Q: The target is a bacterial ATPase: MTGRTDTAKRTIQASAEVLYRALTDPEVRLRWLPPAGMSARMERYDLRVGGGYRMVLTYDEPAADTGKSTADSDVVEATFVELVDGERVVEATEFESADPAFAGTMTMTWQLTPLVSGTEVSIAASGVPTGISPIDHATGMQSSLANLAAYVESA

The starting minibinder is: SRPLTPEERRRAFRAAWRRERRNLLAAGMGDLLKREPTPDGDGDADLPPEVRAFRARMRARIDALIDR

Structure prediction before any mutation:
Amino acid sequence: MTGRTDTAKRTIQASAEVLYRALTDPEVRLRWLPPAGMSARMERYDLRVGGGYRMVLTYDEPAADTGKSTADSDVVEATFVELVDGERVVEATEFESADPAFAGTMTMTWQLTPLVSGTEVSIAASGVPTGISPIDHATGMQSSLANLAAYVESA
Amino acid sequence: SRPLTPEERRRAFRAAWRRERRNLLAAGMGDLLKREPTPDGDGDADLPPEVRAFRARMRARIDALIDR
């Protein structure tokens, strides 16, 4: 059975140690991971294999149709499947949907490969729900890499 | 099934958008969500072409979900 893996990569001008910290330190991850127009907090963070996090994202300008500030937030939960210091972070996310095209477990692997100058950061997402367009997913992961690069390179 | 009024469709679209954005955020696609979309795509003209294309596909998928 052929499975789908979506990928993105970028060379970033920072050490693998700096990048690993940007992936694993909850305060640093909150500086680059949330999308524009949202703010985020880690409601739970447990950096170990079998641990994970619960990130709550809130729109800075909530939609008026509910009138409730907490009604305009989303939750992302992930489990750490593998942590290799300075090299790799593997996270698993459960997609909960009544639509089978958006259900299941996706595994996202962040791989850090040191180069002569900088570090190649690659993302490989396996088990991607079939309802997520491969082109859109790759575009989104590439944008996440650009945000990570902008954060670490701006120092 | 009866046609929705424009207001009813706008509310249904926003509700469907919110259900789907959690999936997109979990997939690492959050940065493409720039601003809340509308059913007709008004307000997207100033976005980069690849973002406009993504949002157009998202609108089409949400329309399909509303019509189910």

A: Every structure and binding effect here is a computed prediction, not a measurement.

Q: The first trial puts p.Arg57Asn + p.Arg68Tyr into the binder. Arg57 forms a salt bridge with target Asp136, while Arg68 has no steady partner. What happens?

A: The predicted effect is negative, so the starting design remains the template, the best design so far. No reliable binding pose emerges. Losing the salt bridge may matter, but neither substitution is tested alone.

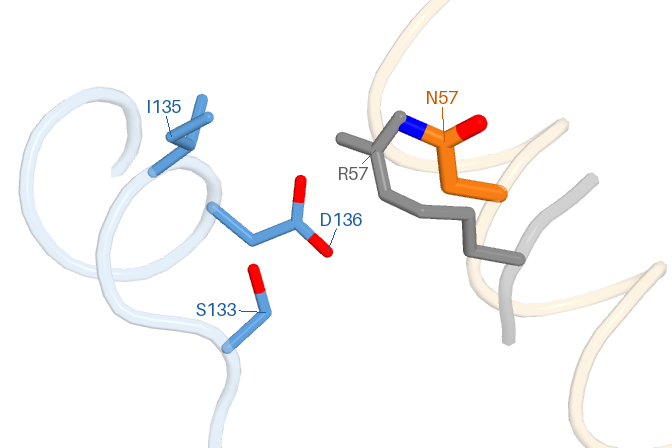
p.Arg57Asn beside target Ser133, Ile135 and Asp136, with the old side chain gray, the new one orange and target residues blue. Here and below, any dashes link polar atoms that lie close in one sampled model; the text counts only contacts that most of the models share.

Q: What about p.Lys34Met in helix 2, where the lysine grazes target Ala36?

A: Its predicted effect is neutral, and the template stays. Methionine finds no lasting contact, although binder Leu65 now meets target Asp99. The lysine apparently contributes little here.

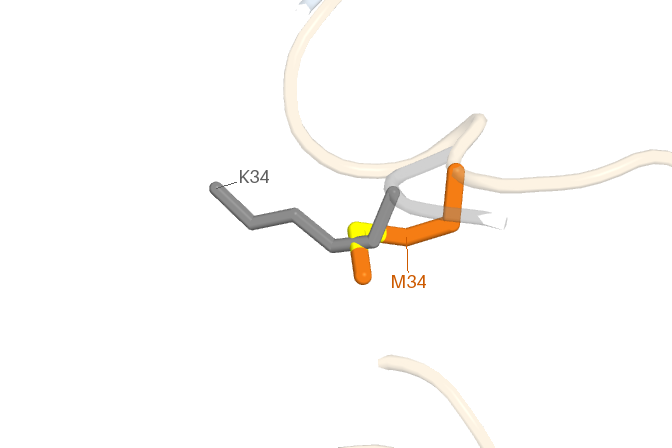
p.Lys34Met, with no target residue near enough to draw.

Q: Next is p.Arg14Lys + p.Arg22His + p.Phe54Lys. Arg14 pairs with target Asp65, Arg22 hydrogen-bonds to the target's Val75 backbone, and Phe54 rests against target Asp136.

A: Together they have a negative predicted effect. The binder cannot be placed confidently, and any of the three could be responsible.

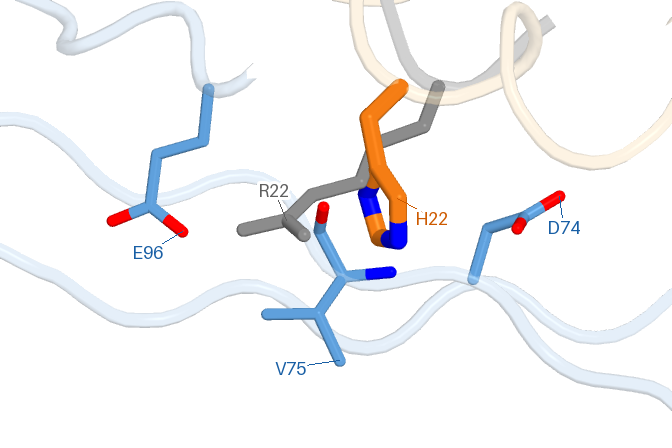
p.Arg22His near target Asp74, Val75 and Glu96.

Q: Binder Met29 nestles among target Ile132, Asp136, His137 and Gly140. How does p.Met29Lys fare?

A: The prediction is negative, with no dependable pose. A charged side chain probably suits this close-packed site poorly, despite the nearby aspartate.

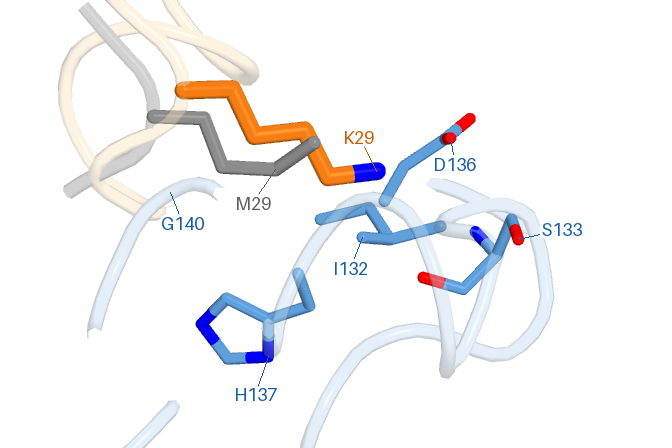
p.Met29Lys among target Ile132, Asp136, His137 and Gly140.

Q: And p.Glu20Ser + p.Leu24Phe in helix 1? Glu20 brushes target Phe102, and Leu24 makes no consistent contact.

A: The predicted effect is positive, making this the template. Phe24 lies against target Phe102 and Ile132, while Ser20 has no steady partner. Binder Glu50 gains contact with target Thr139, and binder Arg14 loses its salt bridge. The ring plausibly helps by covering nonpolar surface, though removing the glutamate could also contribute.

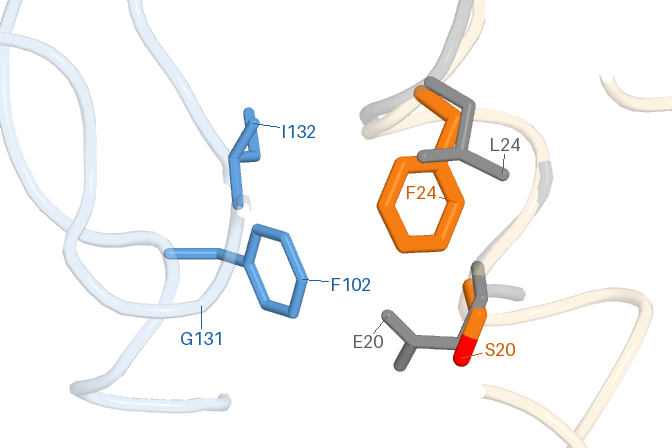
p.Glu20Ser + p.Leu24Phe near target Phe102, Gly131 and Ile132.

Q: Binder Leu25 touches target Pro35, Met38 and Asp74. What does p.Leu25Met do?

A: It has a negative predicted effect. Methionine keeps those partners and adds target Leu57, while binder Glu50 loses its contact. Branched leucine may simply fit better than a flexible chain.

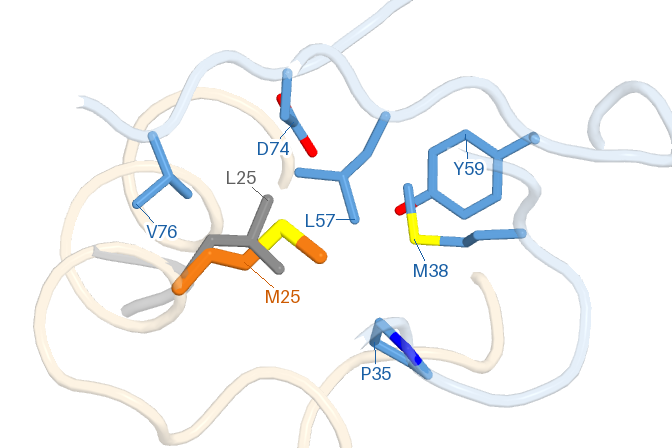
p.Leu25Met among target Pro35, Met38, Leu57 and Asp74.

Q: How about p.Asn23Gln, where the asparagine sits against target Phe95 and Phe102?

A: This comes out positive in the prediction and becomes the template. Glutamine keeps both contacts and hydrogen-bonds to the target's Phe102 backbone, probably because its extra methylene lets the amide reach. Meanwhile, binder Arg22 loses its backbone bond and binder Phe24 leaves target Phe102.

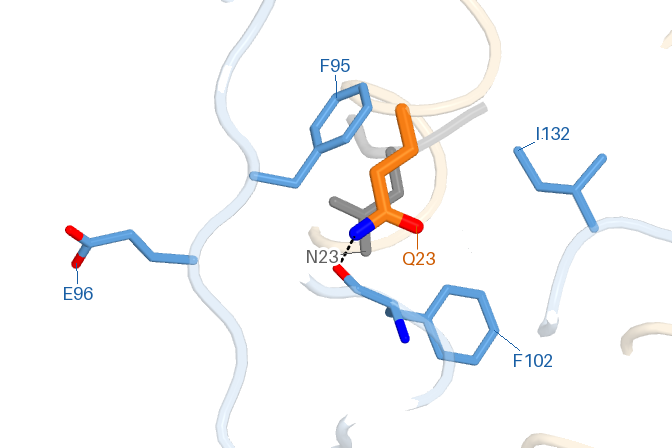
p.Asn23Gln beside target Phe95 and Phe102.

Q: Now take p.Leu25Met + p.Ala56Glu. In this template Leu25 contacts target Pro35, Met38, Leu57 and Asp74, while Ala56 has no regular partner.

A: The pair's predicted effect is negative. Met25 retains only target Pro35 and Leu57, and Glu56 gains nothing. Poorer packing at position 25 is the likelier cause.

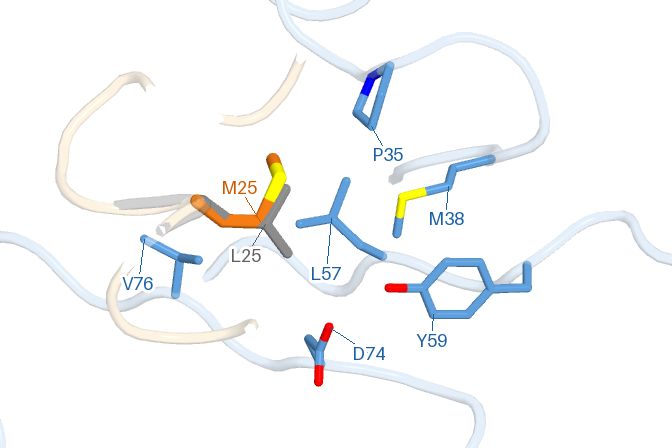
p.Leu25Met near target Pro35, Met38, Leu57 and Asp74.

Q: What follows from p.Arg14Gln + p.Arg22Tyr? These arginines currently lean on target Thr66 and Asp74, respectively.

A: A strongly negative predicted effect, with no trustworthy pose. Removing two positive charges beside an acidic surface could explain it, as could tyrosine's bulk.

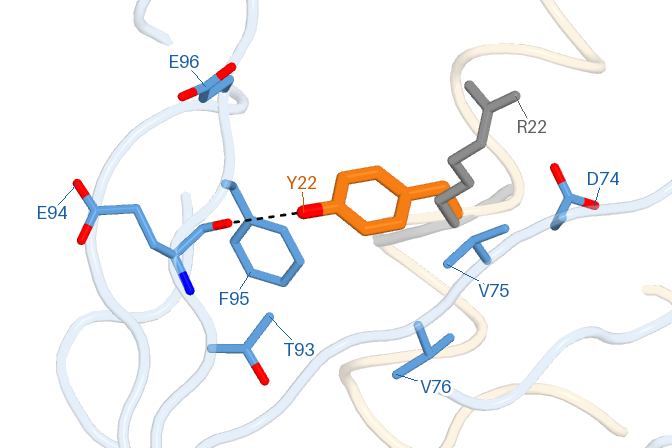
p.Arg22Tyr near target Asp74, Val75 and Phe95.

Q: Consider p.Ala16Leu + p.Trp17Phe + p.Ser20Glu. Ser20 skims target Phe102, and the other two lack steady contacts.

A: The computed effect is strongly negative. Contacts at those positions hardly change and do not explain it. Elsewhere, binder Gln23 loses its backbone bond and binder Arg21 its salt bridge to target Asp72, suggesting that helix 1 sits differently.

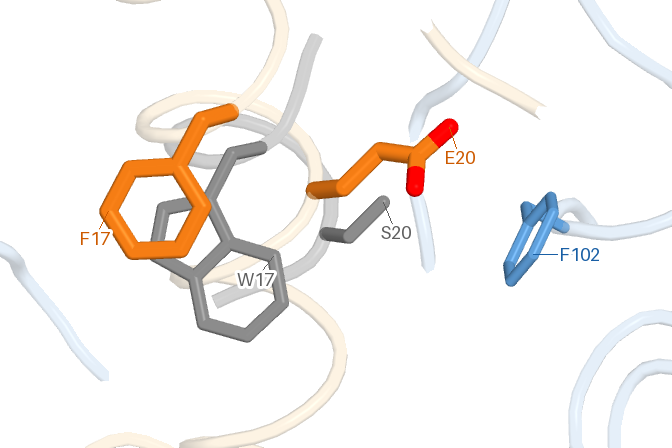
p.Trp17Phe + p.Ser20Glu with target Phe102.

Q: What about p.Leu25Met alone on this template, where leucine meets target Pro35, Met38, Leu57 and Asp74?

A: Again the predicted effect is negative. Methionine loses target Met38 and Asp74, and binder Arg21 loses its hydrogen bond to target Tyr59. This supports a preference for leucine's shape.

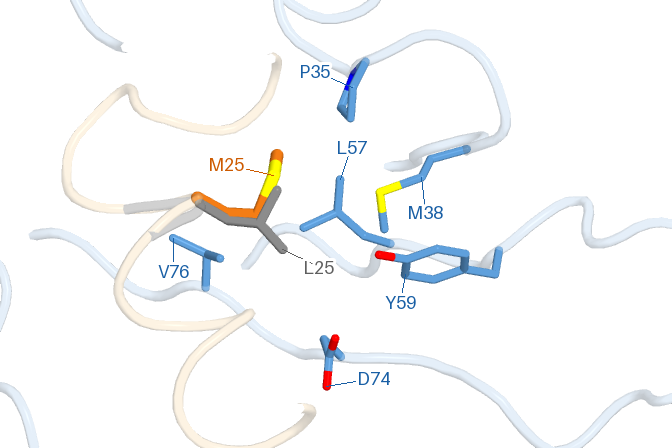
p.Leu25Met beside target Pro35, Met38, Leu57 and Asp74.

Q: And p.Met29Phe, replacing the methionine against target Ile132, Asp136, His137 and Gly140?

A: The prediction shows a large negative effect. The ring keeps all but target Gly140, and binder Asp31 loses its hydrogen bond to target Ser143. Being nonpolar seems insufficient here, as a rigid ring may not settle where methionine can.

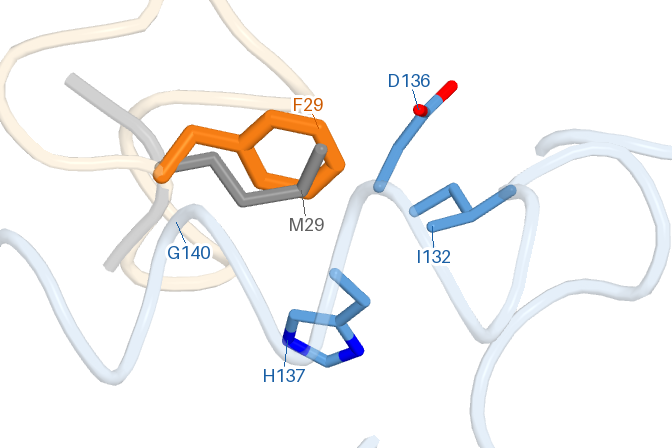
p.Met29Phe among target Ile132, Asp136, His137 and Gly140.

Q: In binder helix 3, Phe54 lies against target Asp136 and Arg57 salt-bridges it. What does p.Phe54Val + p.Arg57Ala do?

A: Its predicted effect is strongly negative, and the binder's placement becomes uncertain. The shorter side chains presumably give up both packing and charge pairing.

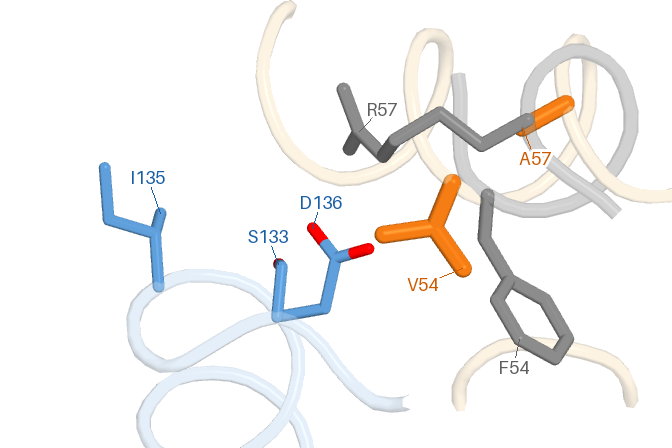
p.Phe54Val + p.Arg57Ala near target Ser133, Ile135 and Asp136.

Q: Binder Ala26 faces target Thr93 and Phe95. How does p.Ala26Met turn out?

A: Strongly negative, by the prediction. Methionine adds target Val76 to those contacts, but binder Gln23 loses its backbone bond and binder Arg61 leaves target Gly131. The extra bulk may wedge the binder out of position.

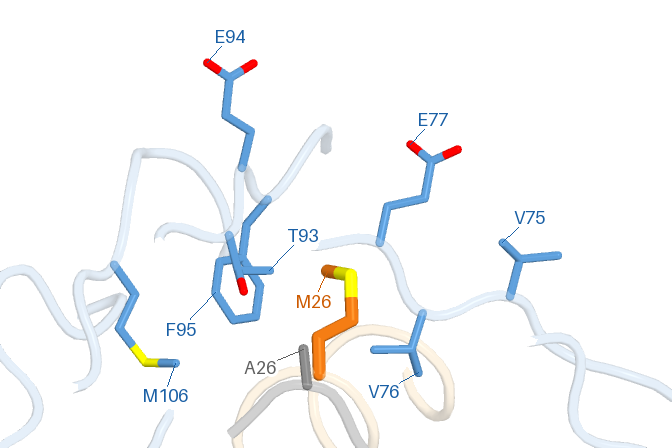
p.Ala26Met beside target Val76, Thr93 and Phe95.

Q: Next is p.Arg18Met + p.Arg21Trp + p.Met29Leu. Both arginines salt-bridge target Asp72, and Arg21 also engages target Asp74 and Tyr59. Met29 touches target Ile132, Asp136, His137 and Gly140.

A: The predicted effect is large and negative, leaving no reliable pose. Dismantling the salt bridges is a plausible cause, though the leucine's share is unknown.

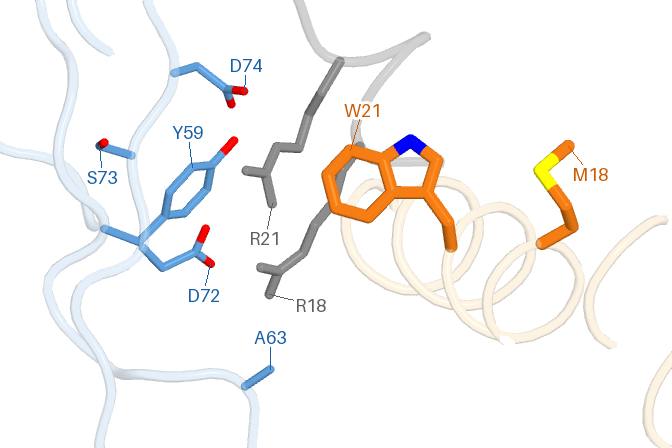
p.Arg18Met + p.Arg21Trp, overlaid on the earlier design's pose, near target Tyr59, Asp72 and Asp74.

Q: What about p.Phe54Arg, replacing the ring against target Asp136?

A: That has a strongly negative predicted effect. Arginine could in principle pair with aspartate, but no convincing complex emerges. Together with the lysine and valine trials, this suggests the ring's packing matters.

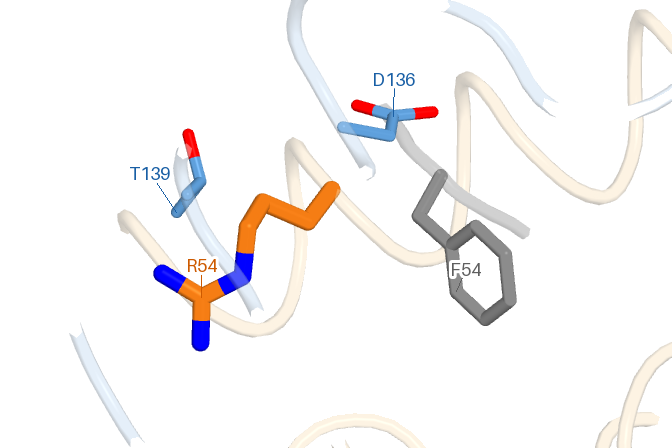
p.Phe54Arg near target Asp136 and Thr139.

Q: And p.Leu25Phe, at the leucine touching target Pro35, Met38, Leu57 and Asp74?

A: The modelled effect is negative. The ring trades target Met38 and Asp74 for target Leu33 and Met55, and binder Arg21 loses its bridge to target Asp72. Accommodating the ring probably disturbs neighbouring contacts.

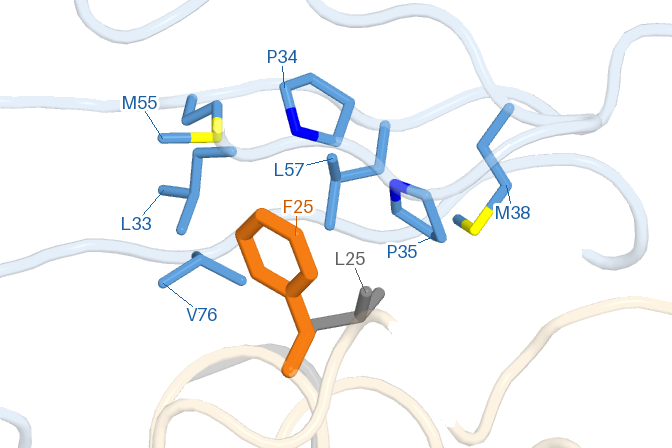
p.Leu25Phe among target Leu33, Pro35, Met55 and Leu57.

Q: How about p.Gln23Asn + p.Ala26Leu? Both residues touch target Phe95. Gln23 also contacts target Phe102 and bonds to its backbone, while Ala26 meets target Thr93.

A: The combination is predicted to be strongly negative. Asn23 loses the hydrogen bond and target Phe95, while Leu26 adds target Val76. Given the earlier single substitutions, both shorter reach at 23 and crowding at 26 probably hurt.

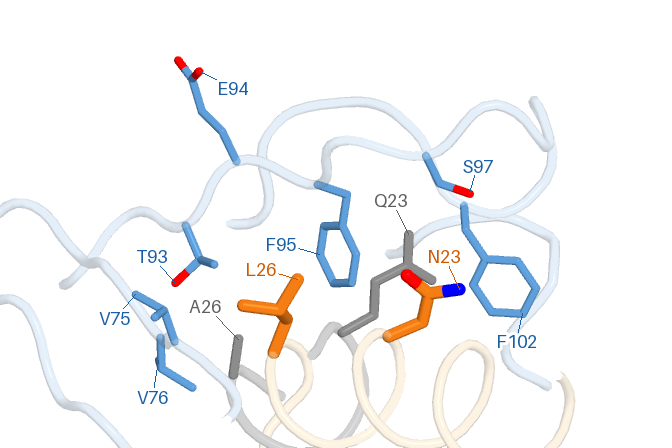
p.Gln23Asn + p.Ala26Leu near target Val76, Thr93, Phe95 and Phe102.

Q: What happens with p.Ala16Leu + p.Arg19Lys + p.Glu36Ala? Ala16 and Arg19 lack steady partners, and Glu36, in a loop, lies near the like charge of target Asp65.

A: The predicted effect is positive, and this becomes the template. Leu16 and Lys19 both reach target Phe102, Ala36 has no steady contact, and binder Arg57 gains a hydrogen bond to target Ser133. Added packing and reduced repulsion may both help. No substitution earns sole credit, and Leu16 also appears in an earlier, strongly negative combination.

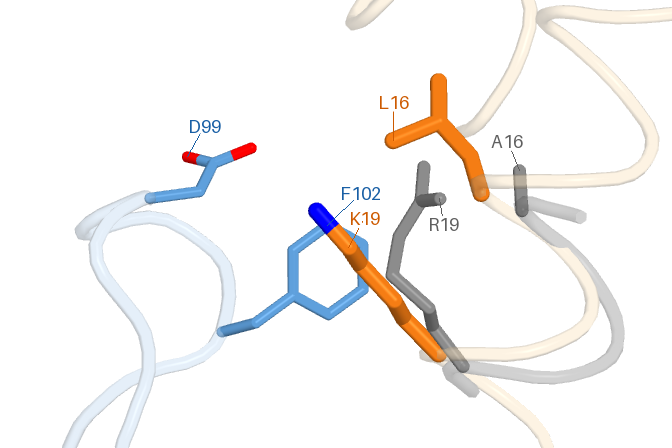
p.Ala16Leu + p.Arg19Lys beside target Asp99 and Phe102.

Q: Which design is best overall?

A: This last template, which is predicted to be far better than the start. It carries p.Ala16Leu + p.Arg19Lys + p.Glu20Ser + p.Asn23Gln + p.Leu24Phe + p.Glu36Ala.

Its sequence is: SRPLTPEERRRAFRALWRKSRRQFLAAGMGDLLKRAPTPDGDGDADLPPEVRAFRARMRARIDALIDR

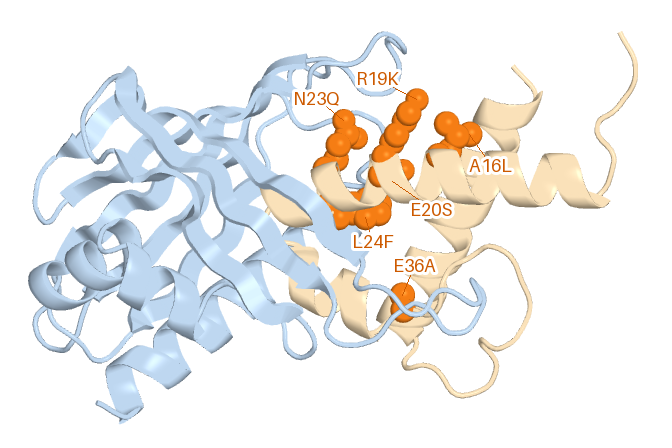
The final complex, with the target pale blue, the binder pale orange and side chains that differ from the start as orange spheres.

Q: What does this target want from a binder?

A: The predictions favor covering the target's nonpolar Phe95, Phe102 and Ile132. Binder Gln23 has the clearest support, combining packing with a backbone hydrogen bond. Binder Phe24, Leu16 and Lys19 join that patch, though their support comes only from combined substitutions. The binder's central packing does best with branched leucine at 25, small alanine at 26 and flexible, uncharged methionine at 29.

Around that centre, the predictions favor arginines facing the target's aspartates: binder Arg18 and Arg21 at target Asp72, Arg21 also at target Asp74, and binder Arg57 alongside aromatic Phe54 at target Asp136. They disfavor stripping those arginines, enlarging position 26, putting methionine or phenylalanine at 25, putting lysine or a ring at 29, and replacing the ring at 54. An acidic side chain at binder position 36, near target Asp65, may also be worth avoiding.